The binder covers a patch of ADP-ribose pyrophosphatase from Bacillota where a helix, carrying both charged and nonpolar side chains, lies between two loops rich in acidic residues. The starting design is a helical minibinder of 78 residues.

Target: MNFEEKTVSSEEIYDGKIIKVRKEKVELPDGRLATRELIGHPGGVGIIAVDGDGKVFMVTQYRIAAKSEMLEIPAGKMEYGEDPLECGARELIEETGYKAEEFTHLGEYYATPGYCEEKLNIFLARKLTFVGQNLDDGEFLNVSKYSLDELYQMVMDNKIYDAKTAIAILKAKAILG

Starting design: SEHERNVQTAKNVFGPKFRFVIRRAKEFGLPESVVQEIKDLLAQLQAATEVQEGFAIMRAFKKIMRENVGGSDDDDNQ

Every structure and every change in binding described here is computed by a model, not measured. Each trial edits the baseline, meaning the best design so far.

## Trial 1: F55->W

In the binder's third helix, F55 rests against target I93, G132, Q133 and N134. What does the larger ring of tryptophan do here?

Prediction: Predicted affinity falls sharply, and the baseline stands. The model cannot place the variant reliably, so there are no new contacts to read. The ring may be too bulky for this site.

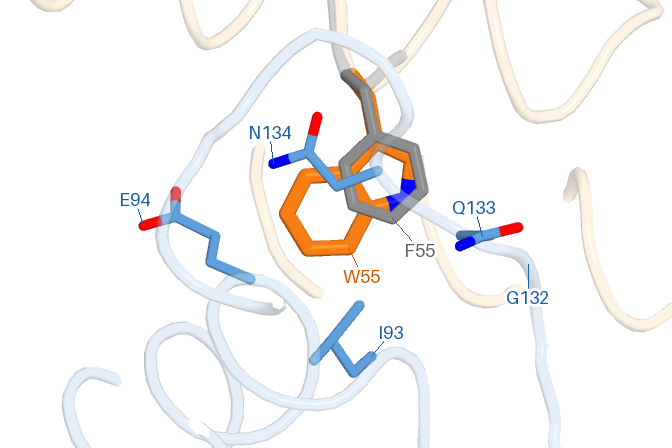
F55->W laid onto the earlier design's pose, with the old side chain gray, the new one orange, and target I93, E94, G132, Q133 and N134 blue. Only one of the repeated predictions is pictured each time, with dashes for its possible hydrogen bonds; a bond that most other predictions lack is treated as absent in the text.

## Trial 2: P16->L

P16, in the binder's first helix, only grazes target E86. How does leucine compare?

Prediction: The variant is expected to be a stronger binder and becomes the baseline. L16 settles against target E86, and binder K17 gains a salt bridge to target E82, though binder F14 leaves target I93. Leucine probably offers more contact surface, and it restores the backbone NH that proline denies a helix.

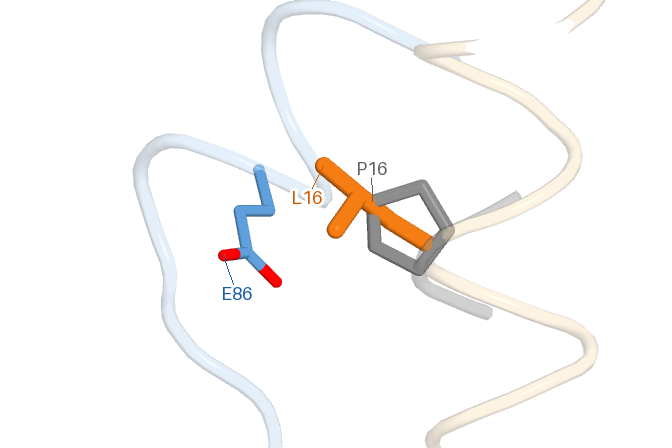
P16->L beside target E86.

## Trial 3: A10->L

A10, also in the binder's first helix, makes no lasting contact with the target. What happens when it grows to leucine?

Prediction: Predicted affinity rises, and the edit is carried forward. L10 reaches target I93. A larger nonpolar side chain plausibly fills space that alanine leaves open.

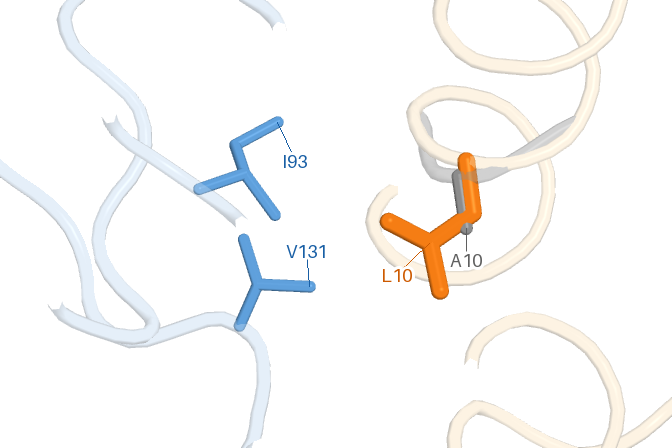
A10->L with target I93 and V131.

## Trial 4: F55->W

Binder F55 still lies against target I93 and G132 through N134. How does tryptophan fare with both leucines in place?

Prediction: This is expected to be a weaker binder, so F55 stays. W55 keeps those neighbors and adds target E94, but binder L10 loses target I93 and binder F14 loses target E94. The bigger ring seems to crowd out the first helix.

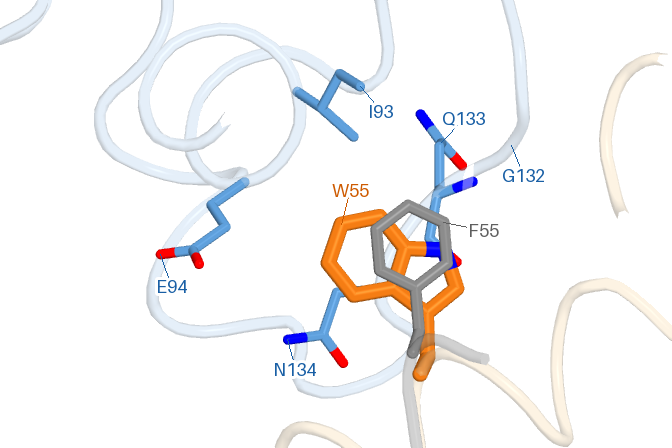
F55->W with target I93, E94, G132, Q133 and N134.

## Trial 5: L10->I

Binder L10 leans on target I93. Does it matter if isoleucine moves the branch nearer the backbone?

Prediction: Predicted affinity is about the same, and the baseline keeps leucine. I10 only brushes target I93 and V131, while binder F14 regains target I93. Nonpolar bulk here may count for more than any particular contact.

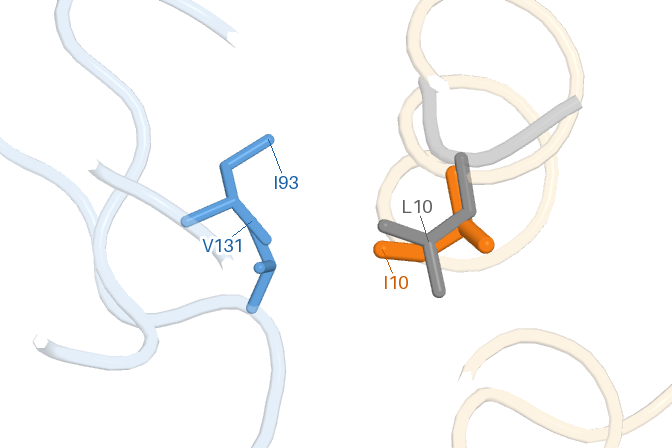
L10->I near target I93 and V131.

## Trial 6: K17->E

K17, in the binder's first helix, forms salt bridges with target E79 and E82, yet lies against the positive target R90. What does reversing its charge do?

Prediction: The variant is expected to be a much weaker binder and is dropped. E17 pairs with target R90, but gives up both earlier bridges and sits near target E79 and E94. Repulsion in this mostly acidic neighborhood likely outweighs the new pairing.

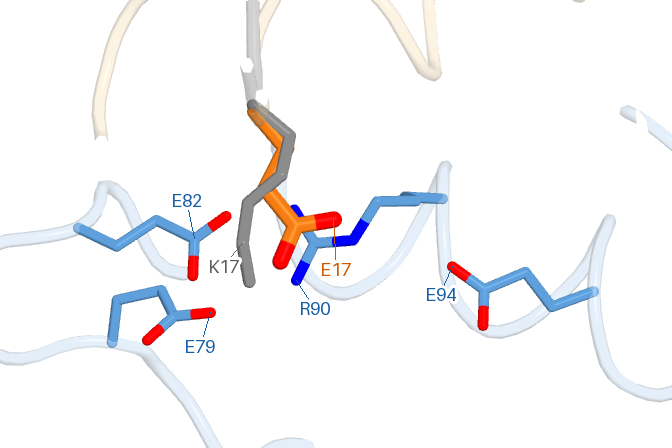
K17->E among target E79, E82, R90 and E94.

## Trial 7: Q78->F

The binder's last residue, Q78, hydrogen bonds to target H41 and E118, touches G76, and makes a backbone hydrogen bond with R63. What if it becomes phenylalanine?

Prediction: Predicted affinity hardly moves, so Q78 remains. F78 keeps the backbone bond and spreads over target H41, G43, G44, A75, G76, K77, E118 and L120. The added packing may just offset the lost hydrogen bonds, or this tail may contribute little.

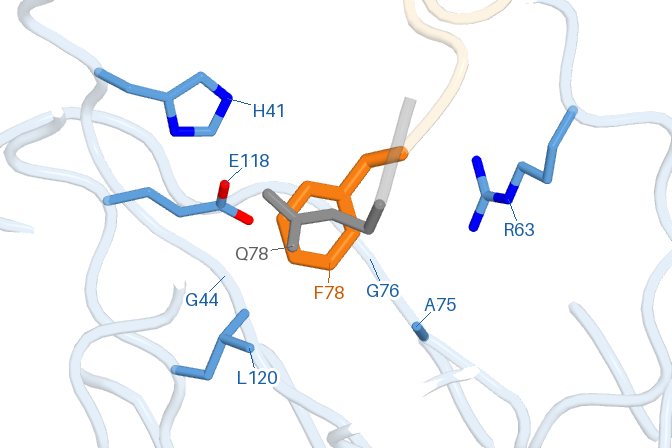
Q78->F with target H41, G44, R63, A75, G76, E118 and L120.

## Trial 8: N6->W

Early in the binder's first helix, N6 sits against target V131. How does a large aromatic suit this spot?

Prediction: Predicted affinity falls steeply, and the edit is discarded. W6 still touches target V131 and hydrogen bonds to the backbone of target F130. Binder R59 gains a salt bridge to target E139, but binder L10, Q52 and F55 lose their links to target I93, Q133 and N134, respectively. The bulk probably disturbs the fit along this target loop.

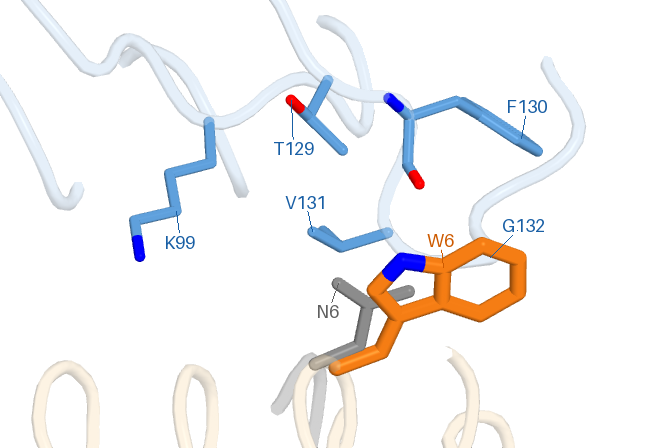
N6->W with target K99, T129, F130, V131 and G132.

## Trial 9: M65->R

M65, in the binder's third helix, has no consistent partner on the target. What follows from putting arginine there?

Prediction: A stronger binder is expected, and it becomes the baseline. R65 forms a salt bridge with target E79, and binder V21, M58 and S72 now touch target E79, R90 and K77, respectively. Binder T9 loses target K99, and binder K17 its bridge to target E82. A long, positive side chain likely complements the acidic loop.

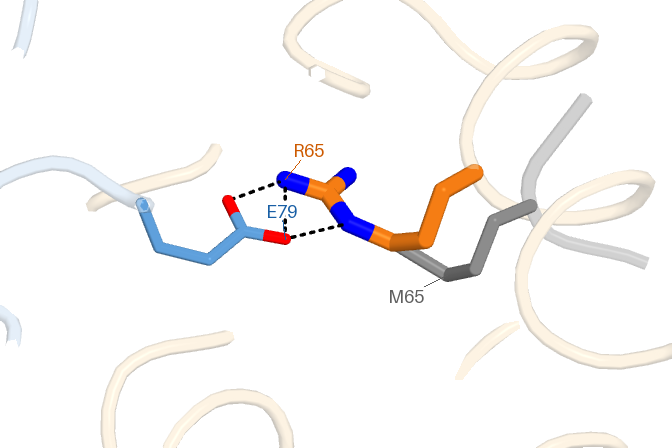
M65->R beside target E79.

## Trial 10: F55->W

Binder F55 retains its seat on target I93 and G132 through N134. What does tryptophan do now that the binder carries R65?

Prediction: Predicted affinity falls, and phenylalanine is retained. W55 again reaches target E94 while binder F14 loses it, which suggests that the two rings compete for room.

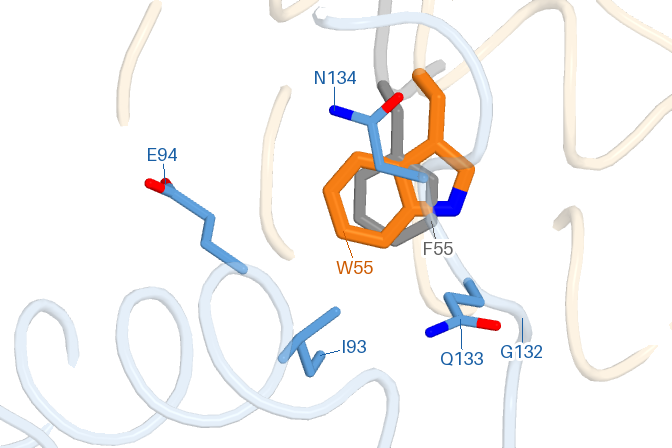
F55->W alongside target I93, E94, G132, Q133 and N134.

## Trial 11: I64->V

I64, in the binder's third helix, has no regular contact with the target. What comes of trimming it to valine?

Prediction: Expected binding is essentially unchanged, and the baseline holds. V64 also stays clear of the target, so the missing carbon probably matters little to the interface.

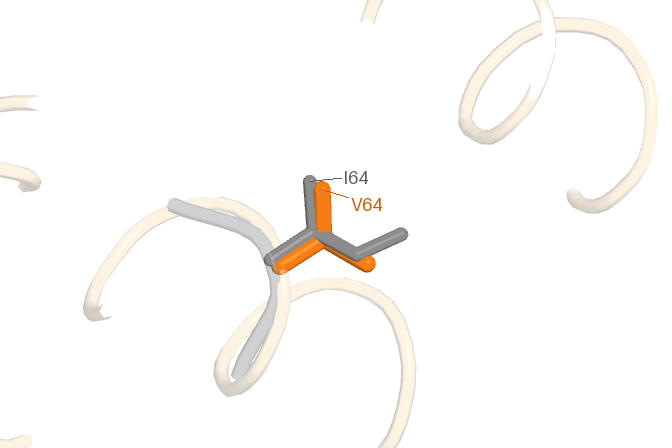
I64->V, with no target residue close enough to draw.

## Trial 12: M58->I

M58, in the binder's third helix, lies along target R90. How does isoleucine behave in its place?

Prediction: The result is expected to be a weaker binder, so M58 stays. I58 has no lasting target contact, and binder K62 loses its salt bridge to target E94, despite gains elsewhere such as a hydrogen bond from binder T9 to target K99. Methionine's flexible chain may span a gap that the shorter, branched isoleucine cannot.

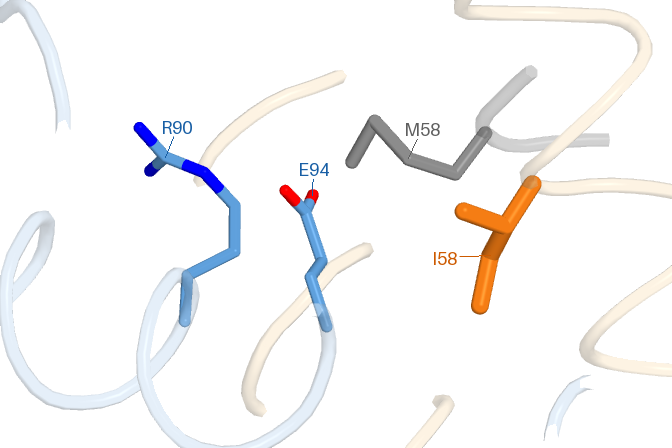
M58->I with target R90 and E94.

## Trial 13: V69->G

V69 lies in the loop after the binder's third helix and does not engage the target. Does removing its side chain matter?

Prediction: Predicted affinity stays roughly level, and valine is kept. G69 finds no partner either. Binder S72 slips off target K77, apparently at little cost.

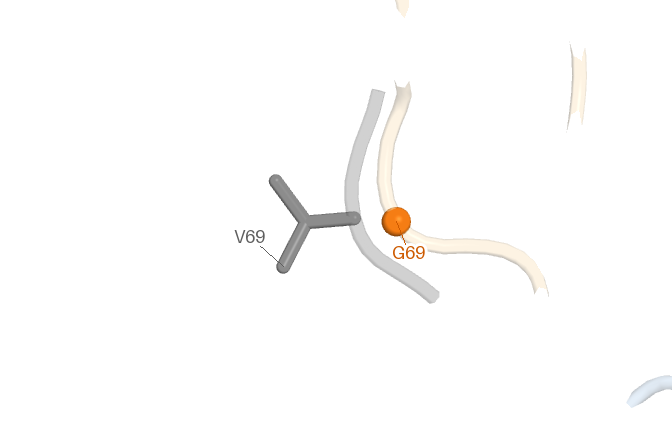
V69->G, with no target residue near enough to show.

## Trial 14: Q46->M

Q46, in the binder's second helix, has no stable target contact. What does nonpolar methionine change?

Prediction: The variant is expected to bind about as well as the baseline and is not adopted. M46 makes no steady contact either, which likely explains the indifference.

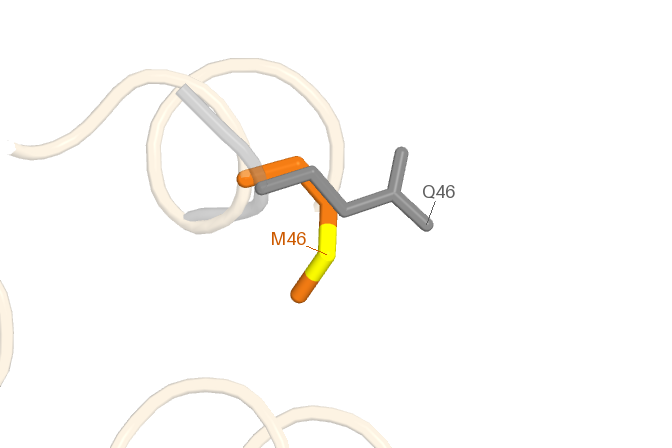
Q46->M, with no target residue within drawing range.

## Trial 15: V13->W

V13, in the binder's first helix, nestles against target R90 and I93. What happens with tryptophan here?

Prediction: Predicted affinity falls a long way, and V13 remains. W13 meets target E86, A89 and I93, and the binder shifts position. Binder Q52 loses its hydrogen bond to target Q133, and binder F55 parts from target G132 and Q133. The ring probably levers the third helix away from that loop.

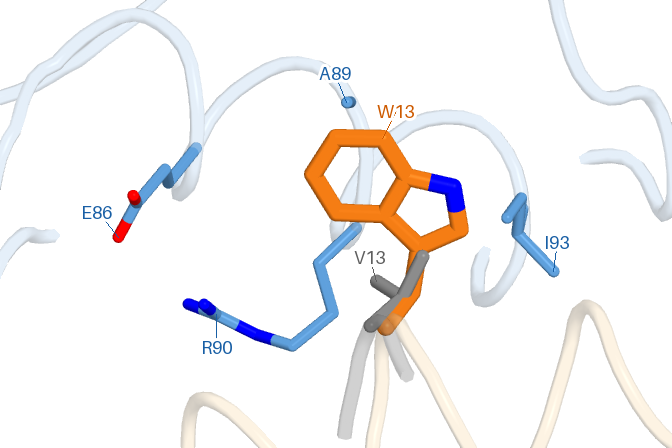
V13->W with target E86, A89, R90 and I93.

## What this target wants

The overall best design carries P16->L, A10->L and M65->R, and is expected to be a much stronger binder than the start.

Final design: SEHERNVQTLKNVFGLKFRFVIRRAKEFGLPESVVQEIKDLLAQLQAATEVQEGFAIMRAFKKIRRENVGGSDDDDNQ

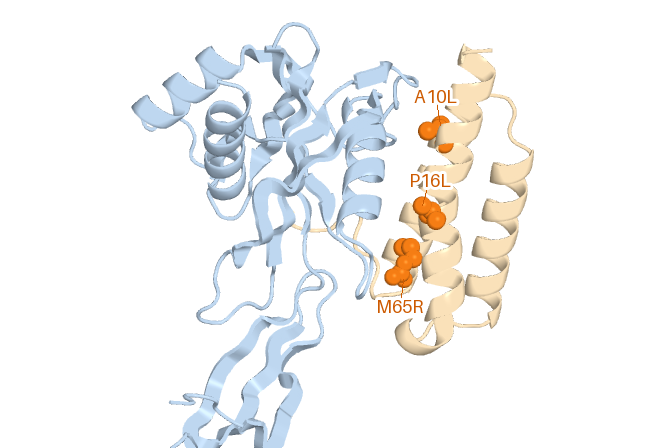
The whole final complex, with the target pale blue, the binder pale orange, and the side chains from A10->L, P16->L and M65->R as orange spheres.

The predictions favor a closely fitted nonpolar face. Binder V13, F14, F55 and the flexible M58 cover the target helix around R90, I93 and E94, with F55 also reaching the neighboring loop. Leucine suits binder position 16, and leucine or isoleucine suits position 10, where the final L10 touches target V131.

Around that face, they favor positive side chains, with binder K17 and R65 pairing with target E79, and binder K62 with target E94. Polar binder residues N6, Q52 and R59 hydrogen bond to the target loop from V131 to N134. The edits tried at binder positions 46, 64, 69 and 78 make little predicted difference. The predictions argue against a negative charge at binder position 17, isoleucine at 58, and tryptophan at 6, 13 or 55, where new contacts come at the expense of existing ones.